# Designing a minibinder against a Bacillus GatB/YqeY domain

The target is a GatB/YqeY domain-containing protein from Bacillus.

Target sequence: MNKLIDQIKKDRITAMKSGDKEKLSTLRLLISKLEKEKVTNKLTDISELSDEQAERVVVKSIRELDKEIEAYKNVNRDTASQEVEKELLSTYLPKPLTIDELKAVVREIATKTAESGKNIGLAMKQLKSAIGSRADMGTASKMLKEELNKQGEQ

Starting binder: MSERVRRLLDEIAENPEYFDAFDRLWDYFEENGYEDLLADPRLRDEAGDKARRFARENGVDRGRVFYLLRILELAVFALREREREERRRRQ

In silico complex, binder last:
């Protein structure tokens, strides 16, 4: 049983009970995207999607919202609706790493890389795998590059 | 929304067979553009026809589908009455 899909469906009933129309609209759209993912994977019901497959749909949905937010800001349009949608969707992803946790992950990978011949490509792959959806890869990769330079000086 | 309707929704959410059927019935109405049929008691027969088709196409017990449809109608009607009340308060 897919626990993430079940939670999304339960949240829709909760939103109906509370009359939260913005939440209902956001979840309706998310479920529609999960239905498309179901078809792509030749499944008969969205509950057959793995938690990882459902998480990828959520991440993609957030990326689409980020693009929309950026576009709206470029023309000085209000983004409050998209920000609320993004906040809701983020609740379906693993807890974000704190800045201290991210620093620890970065330092560990940098140390291993320095000890094993400084393969930066491998280090970035390890970083992506370690953080998953829990941190922004752009930010994390910048931190890793900075840490690799710092450790190379020592 | 009445406490009775909320309790019925809770019972549906806690029973896997009812939960699955309710969620899929709701999706069926929304994805086919039938959601307005849920909000008007005068359209009950048409909503019933759509729900009967859903039951046939998805192999779900007809009695269960009609039971769930009535609960869905009560919930949607309550949501739209809240919207009407909110619009009346605005100037």
């Amino acid at each position: 049983m897919n626990k993430l899909i079940d939670q999304i469906k339960k949240d829709r009933i909760t939103a109906m009970k509370s009359g939260d129309k913005e939440k209902l609209s956001t979840l309706r759209l998310l479920i529609s995207k999960l239905e498309k993912e179901k078809v792509t994977n030749k499944l008969t019901d969205i509950s057959e999607l793995s938690d990882e497959q459902a998480e990828r749909v959520v991440v993609k949905s957030i990326r689409e919202l980020d693009k929309e937010i950026e576009a709206y800001k470029n023309v000085n349009r209000d983004t409050a609706s998209q920000e609320v949608e993004k906040e809701l969707l983020s609740t379906y992803l693993p807890k974000p790493l704190t800045i201290d946790e991210l620093k620890a992950v970065v330092r560990e990978i940098a140390t291993k890389t320095a000890e094993s011949g400084k393969n930066i490509g491998l280090a970035m792959k390890q970083l992506k795998s370690a953080i998953g959806s829990r941190a922004d890869m752009g930010t994390a990769s910048k931190m890793l590059k900075e840490e690799l330079n710092k450790q190379g000086e020592q | 929304m009445s406490e009775r309707v909320r309790r019925l929704l809770d019972e549906i959410a806690e029973n896997p067979e009812y939960f699955d059927a309710f969620d899929r019935l709701w999706d069926y109405f929304e994805e086919n553009g039938y959601e307005d049929l849920l909000a008007d008691p005068r359209l009950r027969d048409e909503a019933g026809d759509k729900a009967r088709r859903f039951a046939r196409e998805n192999g779900v017990d007809r009695g269960r589908v009609f039971y769930l449809l009535r609960i869905l109608e009560l919930a949607v009607f309550a949501l739209r009455e809240r919207e009407r009340e909110e619009r009346r308060r605005r100037q």

All structures and binding effects here are computed predictions, not measurements.

## Helix 2 and the target's arginines

The first variant combines R24L and E30I. The binder's Arg24 grazes target Asp45, while its Glu30 forms salt bridges with target Arg12 and Arg28. Set against the parent sequence, the variant is predicted to bind more weakly. Leu24 still grazes Asp45, and Ile30 only rests against Arg28. Losing the charge pairing is the likely cost, though neither edit is tested alone.

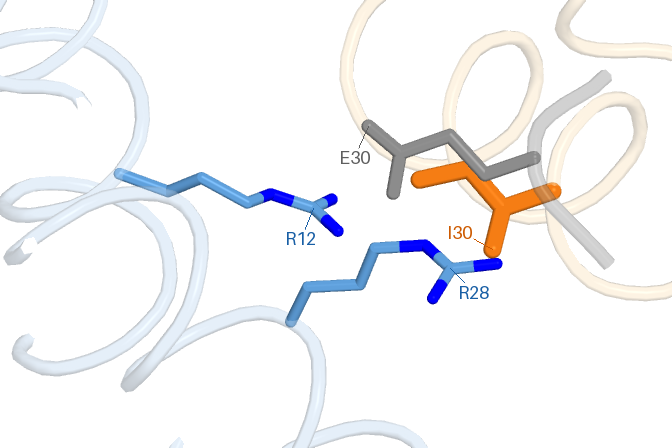
E30I beside target Arg12 and Arg28, with the old side chain gray, the new one orange and target residues blue. In every panel, a dashed line is a polar contact in that particular model; only those that persist from model to model count as bonds in the text.

## Around target Met16

M1F and D10N change the binder's Met1, which lies against target Met16 and Lys17, and its Asp10, which pairs with that lysine. With both engineered in, the target is expected to find a far looser partner. No reliable bound arrangement emerges. A rigid ring may fit poorly here, or the neutral amide may miss the lysine's charge.

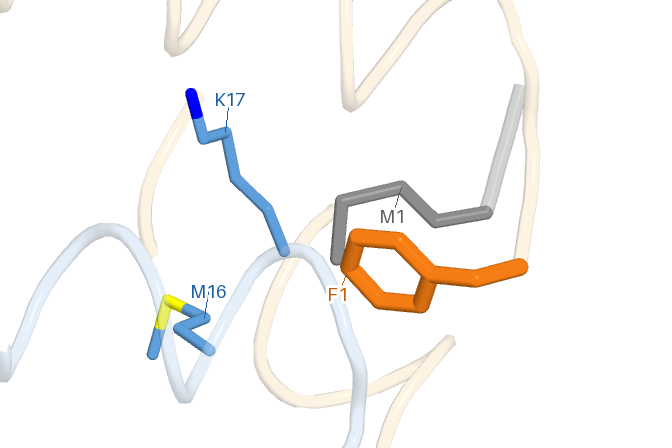
M1F near target Met16 and Lys17.

V76I enlarges a helix 5 valine that just brushes target Met16. Predicted binding holds about steady. Ile76 does settle against the methionine, but the added contact brings no clear benefit, so Val76 stays.

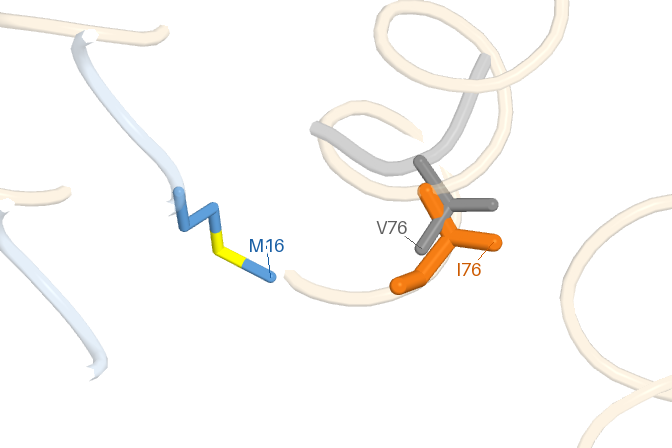
V76I near target Met16.

M1Y replaces only the binder's first residue, the neighbor of target Met16 and Lys17. What it does, in the model, is sharply reduce binding, leaving no convincing pose. Both aromatics tried here fare badly, suggesting that this spot favors a slim, flexible chain.

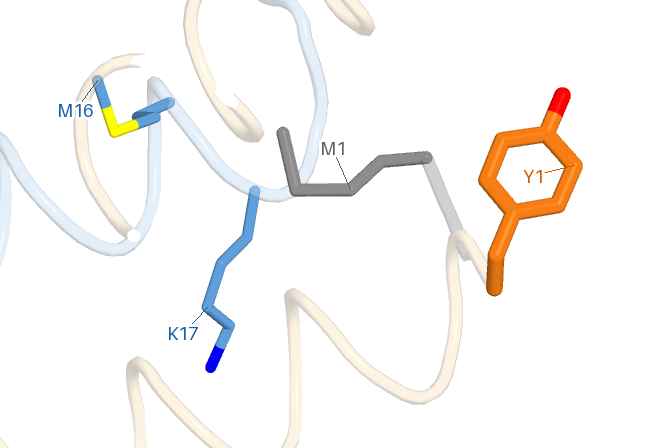
M1Y overlaid on the parent's pose, with target Met16 and Lys17.

## The faces of helices 2 and 5

F22W and E31N alter the binder's Phe22, which contacts target Ile13, and its Glu31, which sits near the like-charged target Glu35. This variant is predicted to be a much weaker binder than the parent sequence, and it cannot be placed with confidence. Removing a repulsion should be harmless, so the bulkier tryptophan is the likelier, though unproven, cause.

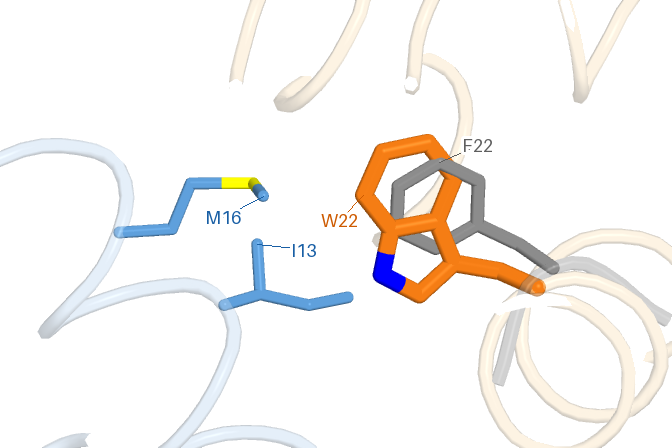
F22W overlaid on the parent's pose, with target Ile13 and Met16.

L72G and E83V both fall in helix 5, where Leu72 skims target Met16 and Glu83 forms a salt bridge with target Lys21. With these edits, the binder becomes a far looser predicted partner, with no dependable pose. Glycine can destabilize a helix and valine cannot pair with lysine, so either could be responsible.

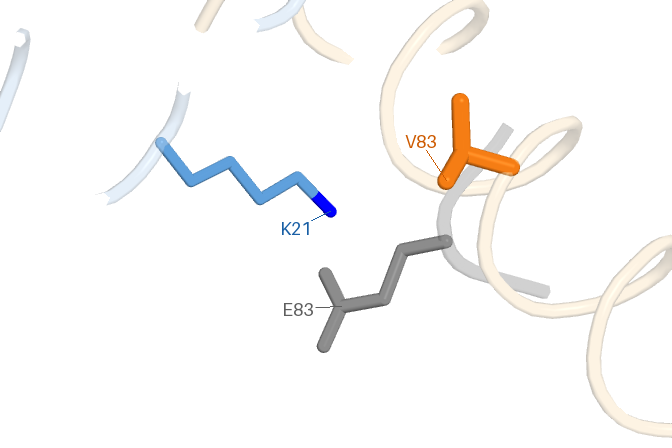
E83V overlaid on the parent's pose, with target Lys21.

W26Q swaps out the binder tryptophan that lies across target Arg12, Met16 and Leu24. Computed binding deteriorates steeply, and no trustworthy complex forms. Glutamine probably cannot replace the broad ring, which covers both hydrophobic side chains and the arginine's stem.

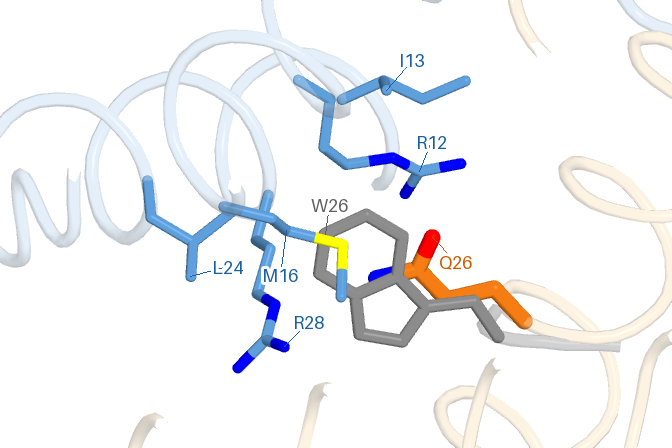
W26Q among target Arg12, Ile13, Met16, Leu24 and Arg28.

R82Q changes a helix 5 arginine that rests on target Gly19 and hydrogen bonds to the backbone of target Ser18. Its predicted effect is to boost binding, and the variant becomes the parent sequence. Gln82 bonds to the Gly19 backbone instead. Elsewhere, binder Arg6 reaches the backbone of target Lys17, while binder Glu83 loses its salt bridge. A shorter, neutral side chain may suit this lysine-flanked loop better than another positive charge.

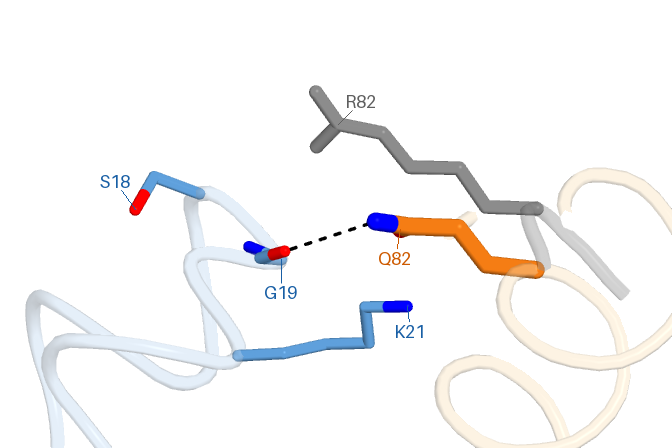
R82Q beside target Ser18, Gly19 and Lys21.

F22I and E86Y replace the binder's Phe22, against target Ile13, and its Glu86, which now pairs with target Lys21. Compared with the parent sequence, the variant is expected to bind far more weakly, and its placement is uncertain. It gives up both an aromatic ring and a complementary charge, and their effects cannot be separated.

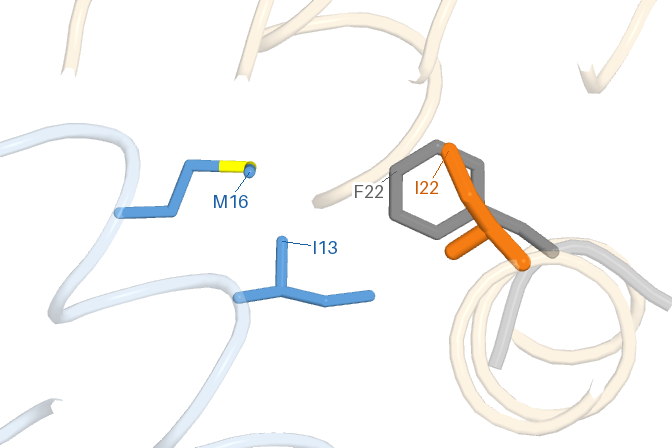
F22I overlaid on the parent's pose, with target Ile13 and Met16.

## Along the target's first helix

F19L and A75L shrink one binder residue and enlarge another. Phe19 covers target Lys9, Lys10 and Ile13, and Ala75 sits against target Met16. The target is predicted to find this variant a much looser partner. The binder shifts: Leu19 keeps only Ile13, Leu75 hardly reaches Met16, and binder Phe22 leaves Ile13. Leucine may be too large for the alanine's space and push the helices out of position.

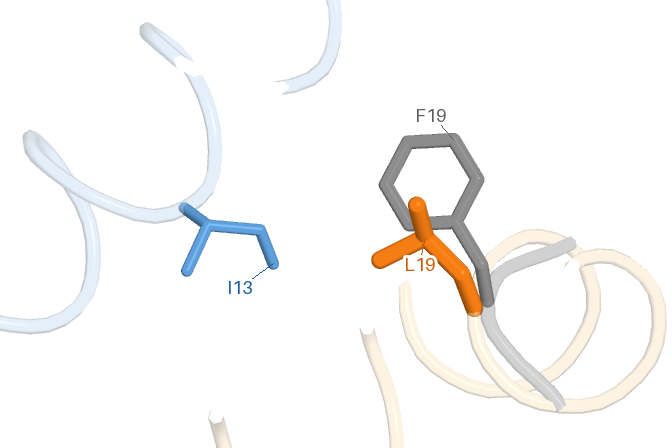
F19L near target Ile13, with the parent binder overlaid on the variant's pose.

F19L next appears with D23S. Binder Phe19 starts from the same contacts, while Asp23 forms salt bridges with target Lys9 and Arg12. Modelled binding improves, and both edits carry forward. Leu19 lies against both lysines and Ser23 against Lys9. Binder Asp20 now pairs with Lys9, perhaps compensating for Asp23, and binder Leu9 gains contact with target Ile13. Leu19 is therefore workable in this setting, which casts more suspicion on A75L in the previous variant.

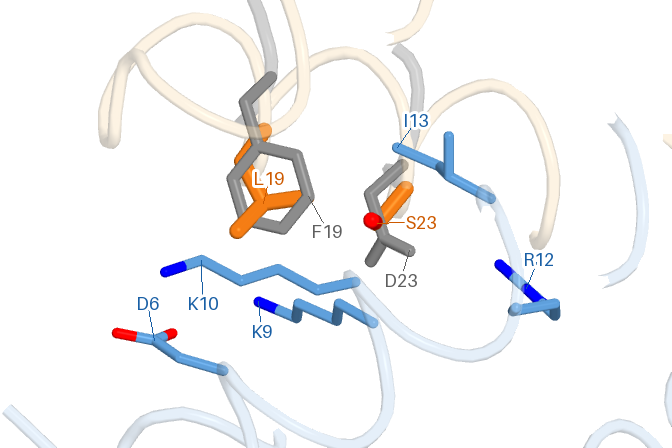
F19L and D23S beside target Asp6, Lys9, Lys10, Arg12 and Ile13.

R6Y and E30R change the binder's Arg6, now only just touching target Lys17, and its Glu30, paired with target Arg12 and Arg28. Together they greatly reduce predicted binding. The binder docks differently, with Tyr6 on target Lys9, Arg12 and Ile13, and Arg30 near the like-charged Lys17. Repulsion from the target's arginines plausibly disfavors the original pose, consistent with the decline seen when E30I removed the same acid.

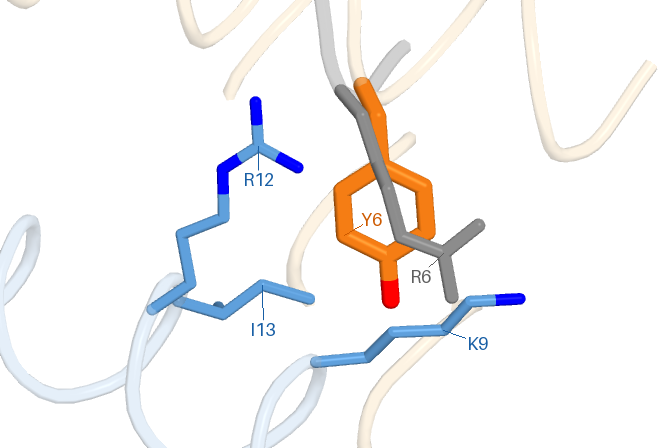
R6Y near target Lys9, Arg12 and Ile13, with the parent binder overlaid on the variant's pose.

L19Q and W26Y affect the binder's Leu19, on target Lys9 and Lys10, and its Trp26, on target Arg12, Met16 and Leu24. The variant is a far weaker predicted binder than the parent sequence. Gln19 keeps both lysines, but Tyr26 misses Leu24, and binder Met1, Leu9 and Ala75 all lose Met16. The smaller ring may loosen this hydrophobic cluster, in line with W26Q, although L19Q could contribute.

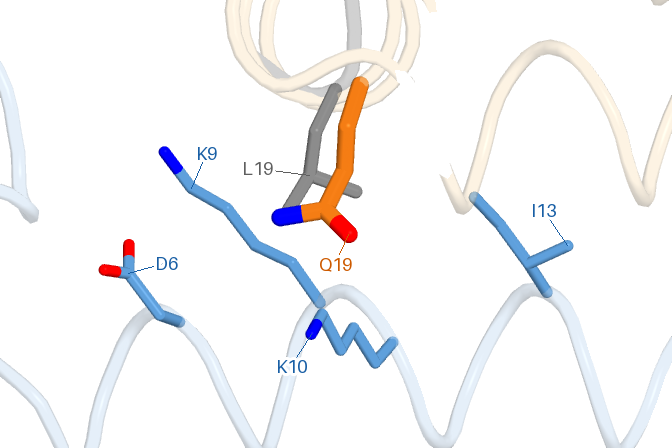
L19Q beside target Asp6, Lys9, Lys10 and Ile13.

A13I and D27T involve the binder's Ala13, in faint contact with target Lys10 and Ile13, and its Asp27, which pairs with target Arg12 but sits near target Glu35. With these edits, the target is expected to find a tighter partner, and the variant becomes the parent sequence. The new isoleucine fits against target Lys10 and Ile13, while Thr27 hydrogen bonds to Arg12 and rests on Glu35. Binder Trp26 also gains target Ile13, and binder Glu31 bonds to target Ser32. Fuller hydrophobic packing and relief of repulsion may both help.

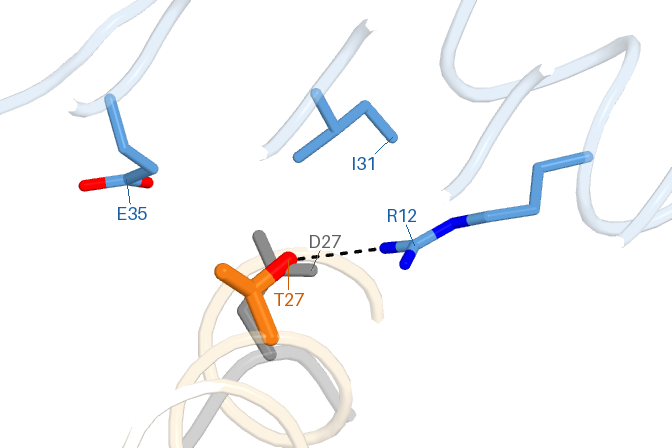
D27T beside target Arg12, Ile31 and Glu35.

## Helix 5 away from the contact surface

R64T changes a binder arginine with no lasting target contact. Predicted binding stays about level, and Arg64 is kept. Thr64 makes no steady contact either, and the loss of the bond between binder Glu31 and target Ser32 seems to matter little.

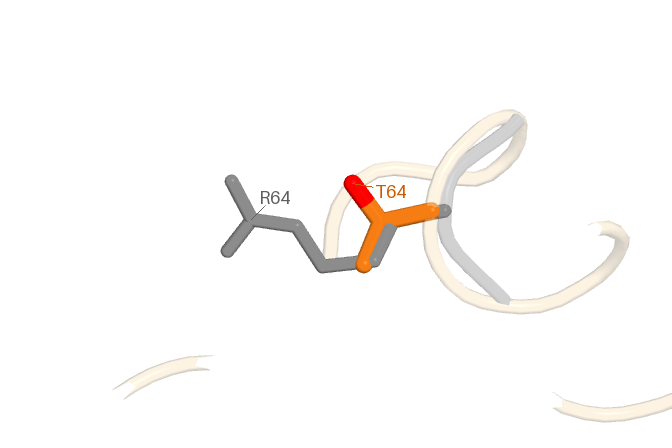
R64T, with no target residue close enough to be drawn.

## What the target wants

The best design carries A13I, F19L, D23S, D27T and R82Q. It is predicted to bind far better than the starting binder, with a confidently modelled interface.

Final binder: MSERVRRLLDEIIENPEYLDAFSRLWTYFEENGYEDLLADPRLRDEAGDKARRFARENGVDRGRVFYLLRILELAVFALREQEREERRRRQ

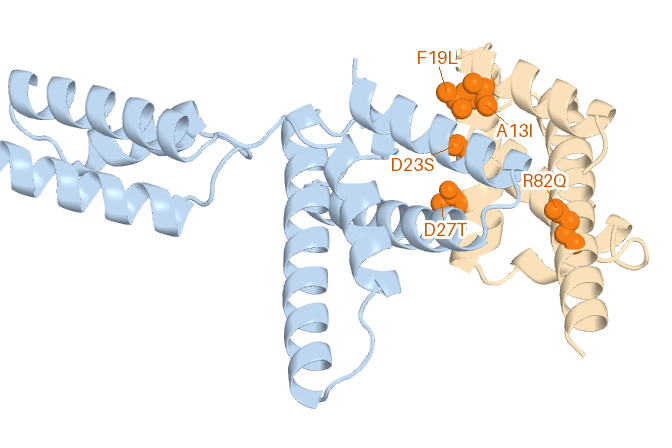
The final complex, with the target pale blue, the binder pale orange and side chains that differ from the start as orange spheres.

The predictions favor a hydrophobic center over target Ile13, Met16 and Leu24. The binder covers it with Trp26 and Phe22, surrounded by Met1, Leu9, Ile13, Ala75 and Leu79. Tryptophan at 26 and methionine at 1 have the most direct support, since single edits at each sharply weaken predicted binding. Paired edits suggest keeping phenylalanine at 22 and a small residue at 75.

Around that center, the modelled interface matches binder acids to target bases: Asp10 to Lys17, Asp20 to Lys9, Glu30 to Arg12, and the binder's Glu35 to Arg28. Yet some charges are dispensable. The predictions favor neutral glutamine at binder position 82, serine at 23 together with leucine at 19, and threonine at 27 together with isoleucine at 13.

They disfavor aromatics at binder position 1 and smaller replacements for Trp26. With less certainty, they also argue against removing or reversing the charge at 30 and putting glycine at 72.